# Notebook: a nanobody against shikimate kinase

The target was shikimate kinase from Candidatus Gottesmanbacteria, an enzyme that uses ATP to phosphorylate shikimate on the route to aromatic amino acids. The binder was a nanobody of 112 residues, numbered here sequentially along its chain. Nothing was measured at the bench: every structure and every binding outcome below was computed.

Target sequence: MNIILIGMRGSGKTTIGKMLAEKLNMGFIETDAIIEKKIGESIIDIIEKSGWQKFRKIEHCIIKEVSFLNNCIISTGGGVVLNNKNVKLLKNNGIIIWLDTDVNILINRIGNNYHRPFLTNKKTAKEDITEAYNNRIIFYKNASSVKIVNNDYPIATVNIIINLFLKLDPYVKFKN

Starting nanobody: EVQLVESGGGLVQAGGSLRLSCVASGITIEDIAMAWYRQPPGNERDWVATILDTIIRYADSVKGRFTVSRDNAKNTLYLQMNSLEPEDTATYYCWDDPGQIWGQGTLVTVSS

Modelled complex:
């Protein structure tokens, strides 16, 4: 069984995912990193050069590949849930956990990194992040089996997820 | 290659109805997040409704009056607008969220 992390950029999916993988003795997969490695370009460059449609096709292909894995923490891009075929693939062999982080915290974590394209036509990163969050919240809710608030120290979030996962898959060995 | 073409706008009296269509080409809309937005004259685009699979959400200002539906065989998104008010006057846009594609828009004018 896999653990699938969904949520906005800046919600802590990579940090939480790496910690979970270590403590649960599971593999760690980051879908955006796989895309960049396979294509040889950054996500930003792929979108600027080939457009969002091409990026979403590549993303869906990677979701197919990783959905066949076992015993992995899979950290997904923020837009994976916009295509229900992705969600169906990931649910077949995994539990989907939504990492929900307050918009103001997302803004602070992202605010000095303006190198990503805006998801909206807003003029500031704060406005763009807020509108994108509001537009996507329903998709995260509908795709996930459980929501975990990630506003505090990462270890608190990790412990909540470990306790949940051990109830669902008792054969997984907890590491310290 | 992805295009969204809205149609069905026009002039209607308050209390009337219109059905807007959005025909998609270059993508299959069945399994992706799609939305309706509207831009009143001189204002920013406002969210109207969203559909993903069987999940549909409406803005409070249109809830109970507007209905979103999808015909997967025609690859077409619909907005049924009933009990129209002058405040509903706007250009209406279809939105492909994962592809970040807007349609060209269709103008709806509601006269009193």
């Amino acid at each position: 069984m896999n653990i699938i992390l969904i949520g906005m950029r800046g919600s802590g999916k990579t940090t939480i995912g790496k910690m979970l993988a270590e403590k649960l003795n599971m593999g760690f997969i980051e879908t955006d990193a796989i895309i960049e490695k396979k294509i040889g370009e950054s996500i930003i460059d792929i979108i600027e050069k080939s457009g969002w449609q091409k990026f979403r096709k590549i993303e869906h292909c990677i979701i197919k590949e990783v959905s066949f894995l076992n015993n992995c923490i899979i950290s997904t891009g923020g837009g994976v849930v916009l295509n229900n075929k992705n969600v169906k693939l990931l649910k077949n062999n995994g539990i989907i956990i939504w990492l929900d982080t307050d918009v103001n915290i997302l803004i602070n974590r992202i605010g000095n990194n303006y190198h990503r394209p805006f998801l909206t036509n807003k003029k500031t990163a704060k406005e763009d992040i807020t509108e994108a969050y509001n537009n996507r919240i329903i998709f995260y809710k509908n795709a996930s089996s459980v929501k975990i608030v990630n506003n505090d120290y990462p270890i608190a979030t990790v412990n909540i997820i470990i306790n949940l996962f051990l109830k669902l898959d008792p054969y997984v060995k907890f590491k310290n | 290659e992805v295009q969204l073409v809205e149609s069905g706008g026009g002039l209607v009296q308050a209390g009337g109805s219109l059905r807007l269509s959005c025909v998609a080409s270059g993508i299959t809309i069945e399994d992706i997040a799609m939305a309706w937005y509207r831009q009143p004259p001189g204002n920013e685009r406002d969210w109207v409704a969203t559909i993903l699979d069987t999940i549909i959400r409406y803005a409070d200002s249109v809830k109970g009056r507007f209905t979103v539906s999808r015909d997967n065989a025609k690859n077409t998104l619909y907005l049924q607008m009933n009990s129209l008010e002058p405040e509903d006057t706007a250009t209406y846009y279809c939105w492909d969220d994962p592809g970040q594609i807007w349609g060209q828009g269709t103008l709806v004018t509601v006269s009193s």

In its modelled pose, the starting nanobody lay across several helices of the target and the loops beside them. Its CDR1 ran along target residues 82 to 85. There Asp31 and Ala33 paired backbone to backbone with the target's Asn84 and Leu82, and Ala33 also rested against Phe139. CDR2 covered a greasy stretch of helix: Thr50 and Leu52 met the target's Phe139, Ile55 met Ile138 and Asn142, and Arg57 met Ile138. Asp53 hydrogen-bonded to Asn84.

CDR3 reached a different helix. The backbone of Pro98 hydrogen-bonded to the target's Arg56, while its ring touched Arg56 and Leu82, and Gln100 lay against Trp52. From the framework, Glu44 formed a salt bridge with the target's Lys122, and Tyr37 a hydrogen bond with Asn135.

Each variant below was built on the current lead, meaning the best design so far, and compared with it.

## 1. Glycine 26 to serine, glycine 99 to asparagine

Both substitutions replaced a glycine, which has no side chain, with a small polar residue. Gly26, in CDR1, sat at the edge of the target's Gln53, and Gly99, in CDR3, had only a slight contact with Trp52.

The variant came out ahead in the prediction and became the current lead. Asn99 now lay against the target's Gln53, while Ser26 touched that residue no more than glycine had. Elsewhere, the side chain of Arg57 gained a hydrogen bond to the backbone of the target's Asn134. The new polar contact at 99 may have helped, but the two substitutions were not separated.

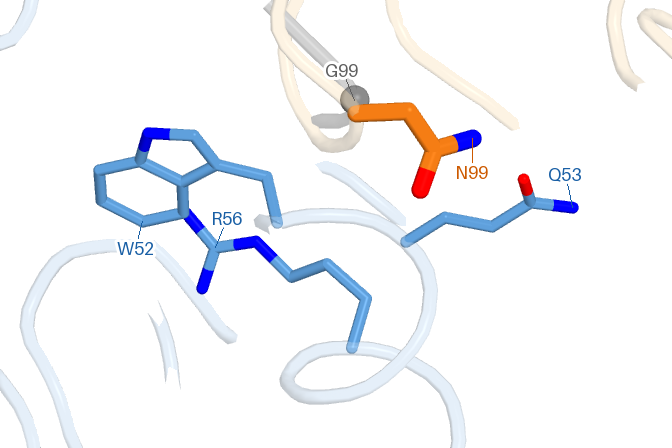
Glycine 99 to asparagine beside the target's Trp52, Gln53 and Arg56, with the old side chain in gray, the new one in orange and the target's residues in blue. Each close-up shows one of several predicted models, with close polar atoms joined by dashes; the text counts only contacts that most of the models share.

## 2. Leucine 52 to alanine, asparagine 99 to aspartate

In the current lead, Leu52 of CDR2 filled space against the target's Leu82 and Phe139, and Asn99 lay on Gln53. One substitution trimmed a greasy side chain, and the other added a negative charge.

Computed binding went down sharply, and the lead stood. Ala52 still reached Phe139 but no longer Leu82. Asp99 had only glancing contacts with Trp52, Gln53 and Arg56, and Arg57 lost its contact with Ile138. Less hydrophobic cover at 52 probably contributed, though the share of each substitution is unknown.

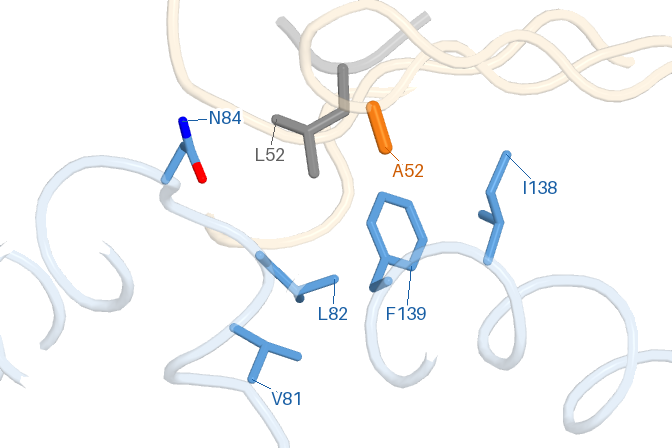
Leucine 52 to alanine, near the target's Val81, Leu82, Asn84, Ile138 and Phe139.

## 3. Glutamine 100 to lysine

Gln100, in CDR3, lay against the target's Trp52 and Leu119. Lysine is also long and polar, but it carries a positive charge.

This variant was predicted to bind far more weakly, so the lead was kept. The model gave no trustworthy placement, and no new contacts could be read. A likely reason is that a charged group suits the surface of Trp52 and Leu119 less well than a neutral amide.

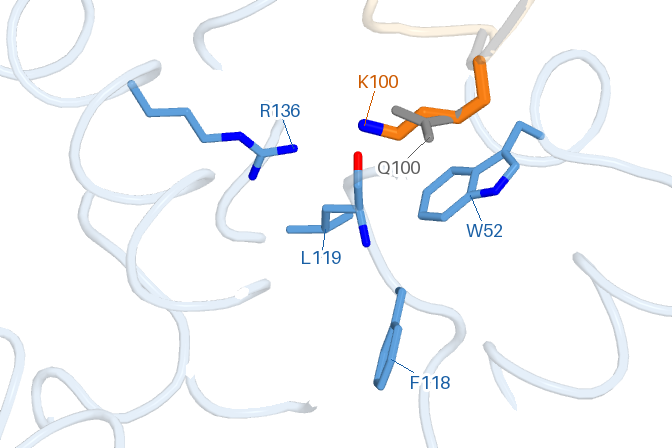
Glutamine 100 to lysine, with the variant laid onto the earlier design's pose, near the target's Trp52, Phe118, Leu119 and Arg136.

## 4. Aspartate 53 to asparagine, proline 98 to threonine

Asp53, in CDR2, had a light contact with the target's Asn84 in the current lead. Pro98, in CDR3, hydrogen-bonded to Arg56 through its backbone and touched Arg56 and Leu82 with its ring. The first substitution removed a charge, and the second replaced a rigid ring with a small, flexible polar side chain.

The variant fell far behind in the prediction and was not carried forward. Its pose was too uncertain to show what either new residue did. Losing proline's rigidity may have disturbed the loop, but the result belongs to the pair.

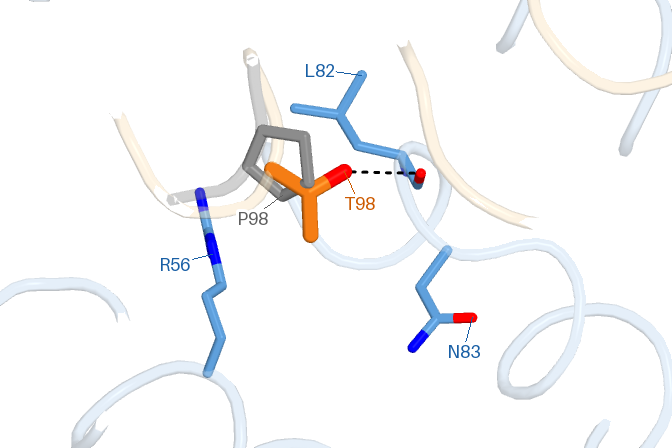
Proline 98 to threonine, near the target's Arg56, Leu82 and Asn83.

## 5. Tryptophan 95 to tyrosine, proline 98 to aspartate

Trp95, at the start of CDR3, only grazed the target's Leu119. Pro98 held the same contacts with Arg56 and Leu82 as before. Tyrosine kept an aromatic ring at 95, while aspartate put a negative charge close to a target arginine.

Computed binding dropped steeply, leaving the lead in place. No dependable pose emerged. If the charge did attract Arg56, that was evidently not enough to offset whatever the two substitutions cost together.

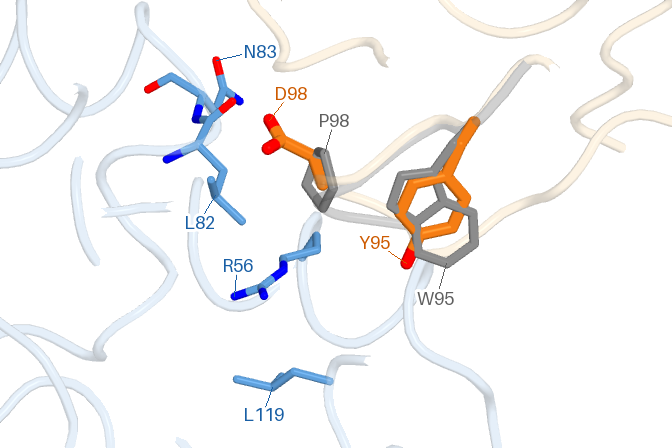
Tryptophan 95 to tyrosine and proline 98 to aspartate, with the variant laid onto the earlier design's pose, near the target's Arg56, Leu82, Asn83 and Leu119.

## 6. Leucine 52 to methionine, proline 98 to glutamate

Leu52 still covered the target's Leu82 and Phe139, and Pro98 still sat at Arg56 and Leu82. Methionine is hydrophobic like leucine but more flexible, and glutamate is a longer acid than aspartate.

The prediction put this variant far behind, and the lead did not change. The binder's placement was again unreliable, so the contacts explain nothing directly. Another acid facing Arg56 had failed to help, although the change at 52 could also be responsible.

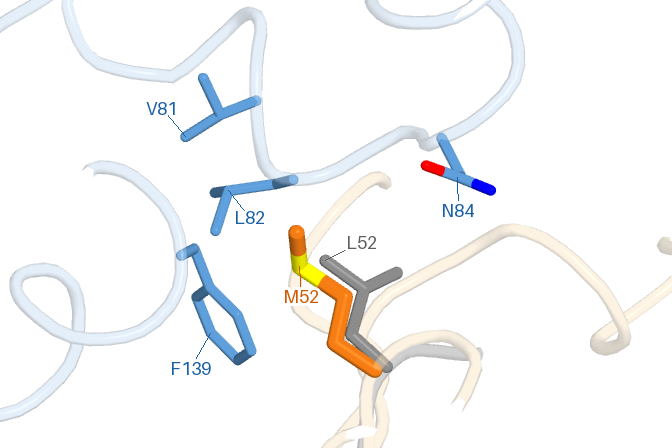
Leucine 52 to methionine, with the variant laid onto the earlier design's pose, near the target's Val81, Leu82, Asn84 and Phe139.

## 7. Alanine 33 to isoleucine

Ala33, in CDR1, paired backbone to backbone with the target's Leu82, and its small side chain rested on Leu82 and Phe139. Isoleucine is also hydrophobic but much bulkier.

The variant was predicted to bind much more weakly, and the lead was retained. The binder moved to a different pose, in which Ile33 touched the target's Leu164 and Lys167. The larger side chain probably did not fit where alanine had sat so close.

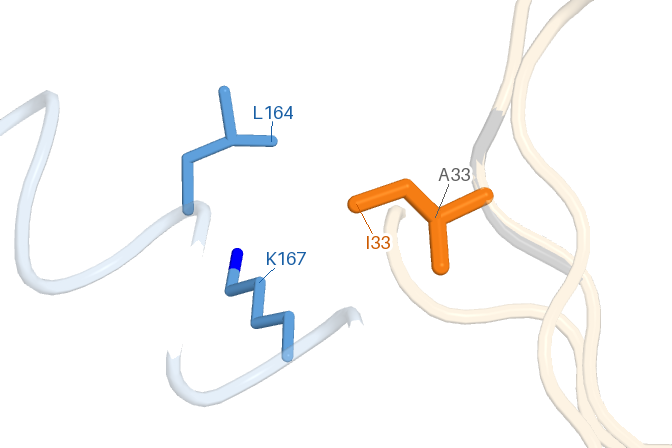
Alanine 33 to isoleucine, with the old binder laid onto the new pose, near the target's Leu164 and Lys167.

## 8. Leucine 52 to valine

This substitution tested position 52 alone. Leu52 touched the target's Leu82 and Phe139, and valine is hydrophobic but shorter.

Computed binding went down, though less severely than in the variants just before it, and the lead stayed as it was. Val52 kept Phe139 and lost Leu82. The shorter side chain likely left some of the greasy surface uncovered.

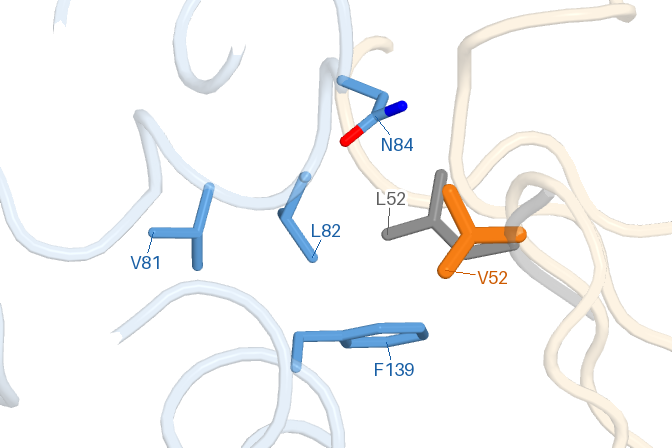
Leucine 52 to valine, near the target's Val81, Leu82, Asn84 and Phe139.

## 9. Aspartate 31 to glycine, threonine 50 to glycine

Asp31, in CDR1, paired through its backbone with the target's Asn84 and lay against Lys85. Thr50, in CDR2, sat on Phe139. Both substitutions removed the whole side chain.

The variant came out far behind and was dropped. With no confident placement, its contacts could not be judged. Glycine offers neither a charge for Lys85 nor any cover for Phe139, and it loosens the backbone; any of these may have mattered.

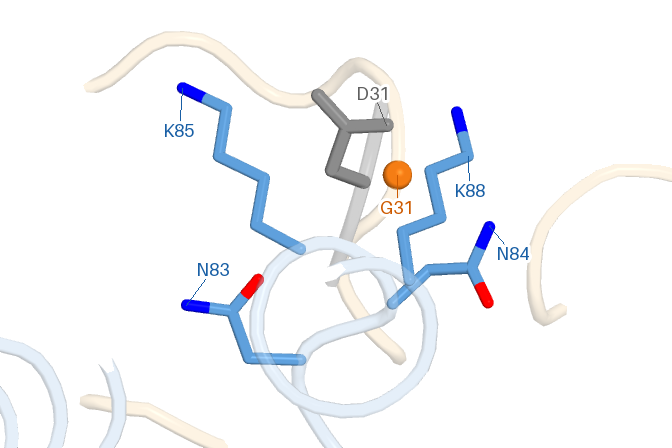
Aspartate 31 to glycine, with the variant laid onto the earlier design's pose, near the target's Asn83, Asn84, Lys85 and Lys88.

## 10. Leucine 52 to phenylalanine, aspartate 97 to glutamate

Leu52 contacted the target's Leu82 and Phe139, and Asp97, in CDR3, lay against Leu82. Phenylalanine brought a large aromatic ring, and glutamate kept the charge on a longer side chain.

Predicted binding was far weaker, and the lead held. The model did not settle on a clear pose. Both new side chains were larger, so crowding near Leu82 is a reasonable guess, but the pair cannot be untangled.

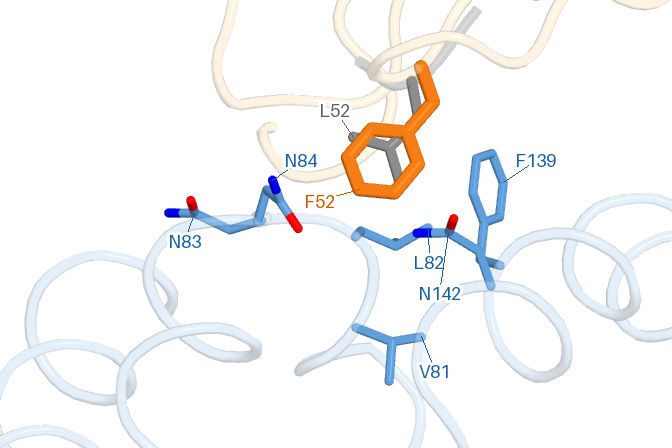
Leucine 52 to phenylalanine, near the target's Val81, Leu82, Asn83, Asn84, Phe139 and Asn142.

## 11. Asparagine 99 to tyrosine

Asn99 lay against the target's Gln53. Tyrosine offered a much larger, aromatic side chain.

The variant landed far behind the current lead, which was kept. Yet Tyr99 touched both Gln53 and Arg56, and Asp97 gained a salt bridge with the target's Arg136. The listed contacts do not explain the drop; the bulk of the ring may have carried a cost they do not show.

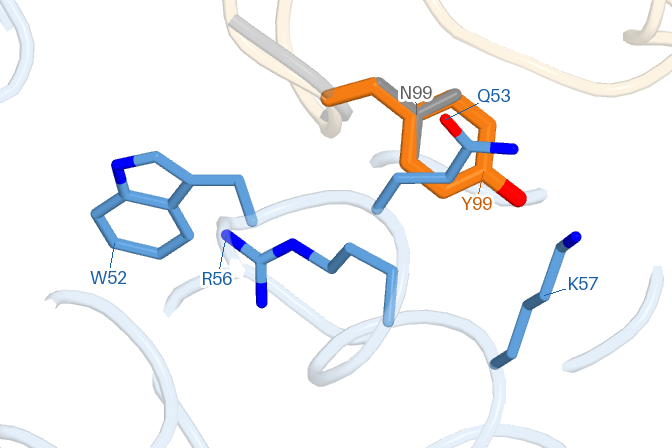
Asparagine 99 to tyrosine, near the target's Trp52, Gln53, Arg56 and Lys57.

## 12. Asparagine 99 to glutamine

Here the amide group stayed and the side chain grew slightly longer. Asn99's contact was, as before, the target's Gln53.

Binding was predicted to be weaker, a plain loss rather than a large one, and the lead remained. Gln99 still lay on Gln53, and Asp97 again formed a salt bridge with Arg136. The contacts looked no poorer, so the extra length itself may be what the site disfavored.

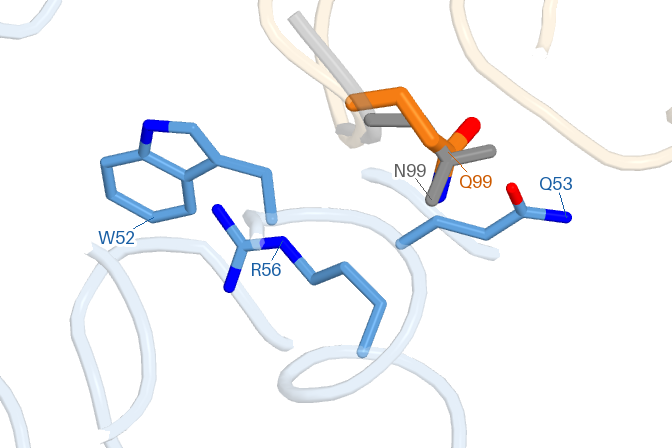
Asparagine 99 to glutamine, near the target's Trp52, Gln53 and Arg56.

## 13. Tryptophan 95 to serine

Trp95 had only a marginal contact with the target's Leu119. Serine replaced its large aromatic side chain with a small polar one.

Despite that thin contact, computed binding fell a long way, and the lead was unchanged. No firm pose was found. Trp95 may matter more for supporting the shape of CDR3 than for touching the target.

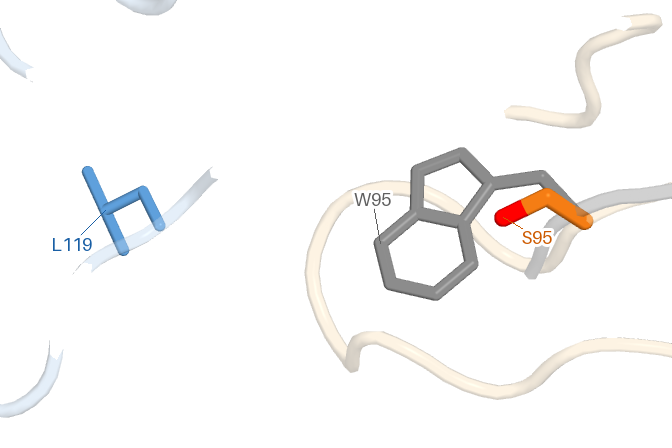
Tryptophan 95 to serine, with the variant laid onto the earlier design's pose, near the target's Leu119.

## 14. Aspartate 53 to glutamine

Asp53 sat lightly beside the target's Asn84. Glutamine is longer and has no charge.

On its own, this substitution put the variant far behind in the prediction, and it was not kept. The placement was uncertain, so no replacement contact could be named. The site seems to favor a short, negatively charged side chain, perhaps helped by nearby target lysines.

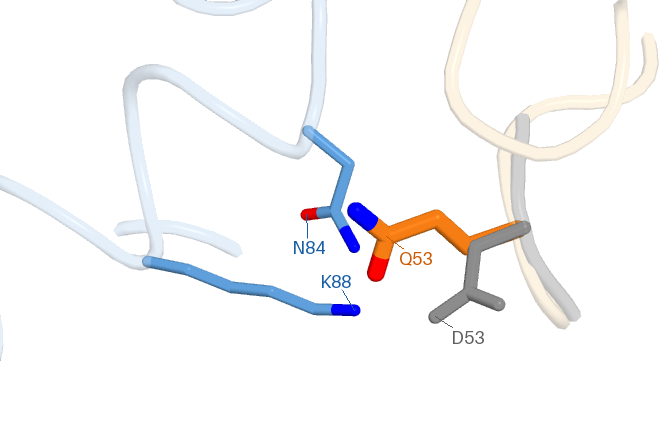
Aspartate 53 to glutamine, with the variant laid onto the earlier design's pose, near the target's Asn84 and Lys88.

## 15. Threonine 50 to phenylalanine, aspartate 53 to threonine

Thr50 rested on the target's Phe139, and Asp53 was close to Asn84. The pair put a large ring at 50 and a small neutral side chain at 53.

The variant was predicted to bind far more weakly, and the lead carried on. Phe50 met Asn135 instead of Phe139, while Thr53 did lie against Asn84. Leu52 lost Leu82, and Arg57 lost Ile138. The large ring probably disturbed the packing around it, though the change at 53 may have added to the loss.

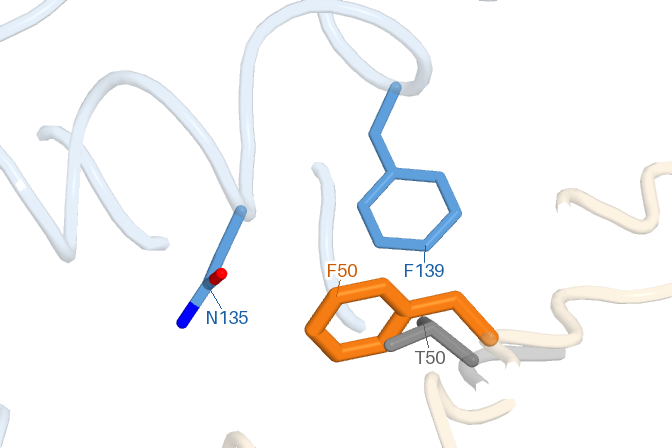
Threonine 50 to phenylalanine, near the target's Asn135 and Phe139.

## 16. Leucine 52 to isoleucine, asparagine 99 to glutamate

Leu52 covered the target's Leu82 and Phe139, and Asn99 lay on Gln53. Isoleucine matched leucine in size but branched differently, and glutamate added length and negative charge.

Computed binding went down heavily, so the lead stood. Curiously, Ile52 kept both of leucine's contacts and Glu99 still met Gln53. The contacts therefore do not account for the result, nor do they show which substitution did the harm.

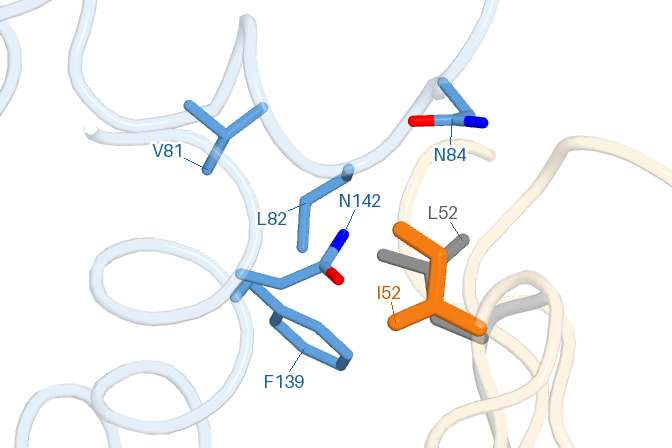
Leucine 52 to isoleucine, near the target's Val81, Leu82, Asn84, Phe139 and Asn142.

## 17. Arginine 57 to aspartate

Arg57, in CDR2, hydrogen-bonded through its side chain to the backbone of the target's Asn134 and lay against Ile138. Aspartate is shorter and reverses the charge.

The variant came out ahead in the prediction and became the current lead. Asp57 kept the contact with Ile138, but the hydrogen bond was gone, and Leu52 no longer touched Leu82. The contacts alone do not explain the gain. The change of charge may have suited the surroundings better, but that is only an inference.

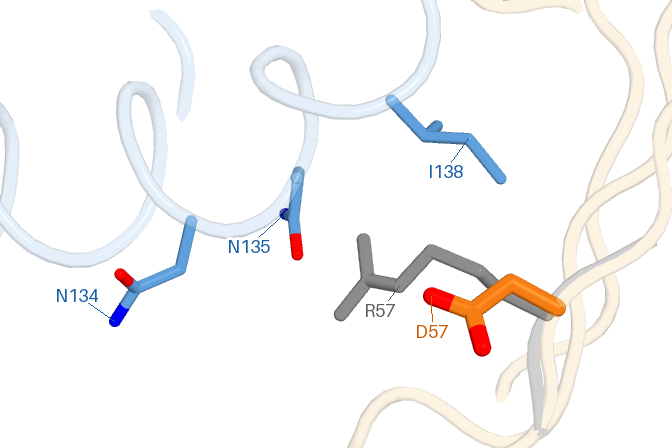
Arginine 57 to aspartate, near the target's Asn134, Asn135 and Ile138.

## 18. Leucine 52 to aspartate, proline 98 to arginine

In the new lead, Leu52 touched the target's Phe139, and Pro98 kept its place at Arg56 and Leu82. The substitutions put a negative charge at 52 and a positive one at 98.

The variant was predicted to bind much more weakly and was set aside. Its pose was not reliable. A charge facing Phe139 and an arginine facing Arg56 both look unfavorable, but they were tried only together.

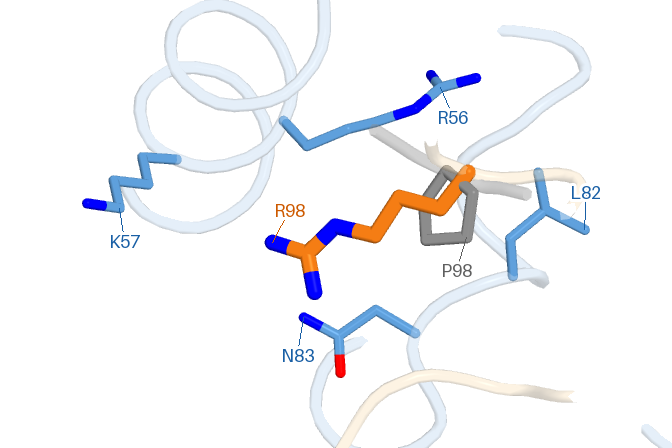
Proline 98 to arginine, near the target's Arg56, Lys57, Leu82 and Asn83.

## The final design

The best design overall was the lead from variant 17, carrying Ser26, Asn99 and Asp57. It was predicted to bind far more tightly than the starting nanobody, in a confidently modelled pose. The original framework contacts remained, and Asp31 also formed a salt bridge with the target's Lys85.

Final nanobody: EVQLVESGGGLVQAGGSLRLSCVASSITIEDIAMAWYRQPPGNERDWVATILDTIIDYADSVKGRFTVSRDNAKNTLYLQMNSLEPEDTATYYCWDDPNQIWGQGTLVTVSS

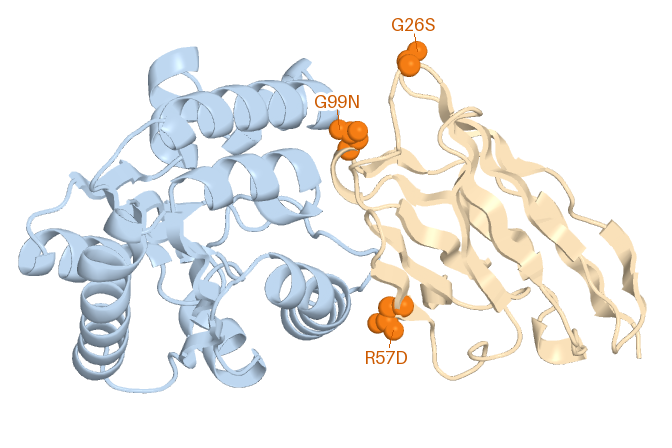
The whole final complex, with the target in pale blue, the binder in pale orange and the side chains that differ from the start as orange spheres.

## What this target wants from a binder

The predictions favor a compact, greasy center with polar contacts around it. At the center, binder position 33 calls for a small side chain against the target's Leu82 and Phe139, since isoleucine shifted the whole pose. Position 52 favors leucine. Valine alone was worse, and every other replacement failed in company with a second substitution, so those verdicts are less certain. Threonine at 50 also looks worth keeping, though glycine and phenylalanine were tested only in pairs.

Around that center, the predictions favor aspartate at 53 near the target's Asn84, where glutamine alone did badly. Aspartate at 31 suits Lys85, and aspartate at 57 outperformed arginine even with fewer listed contacts.

In CDR3, position 99 favors a short, neutral polar side chain beside the target's Gln53; glutamine and tyrosine were both worse there. Position 100 favors neutral glutamine over lysine near Trp52, and tryptophan 95 should stay although it hardly meets the target. Proline 98 is best left alone: threonine, aspartate, glutamate and arginine all accompanied large losses, though never as single changes.

What to avoid, then, is bulk at 33 or 99, shortening at 52, and loss of charge at 53. An added contact is not proof of a better design: two variants at 99 gained a salt bridge and still came out behind.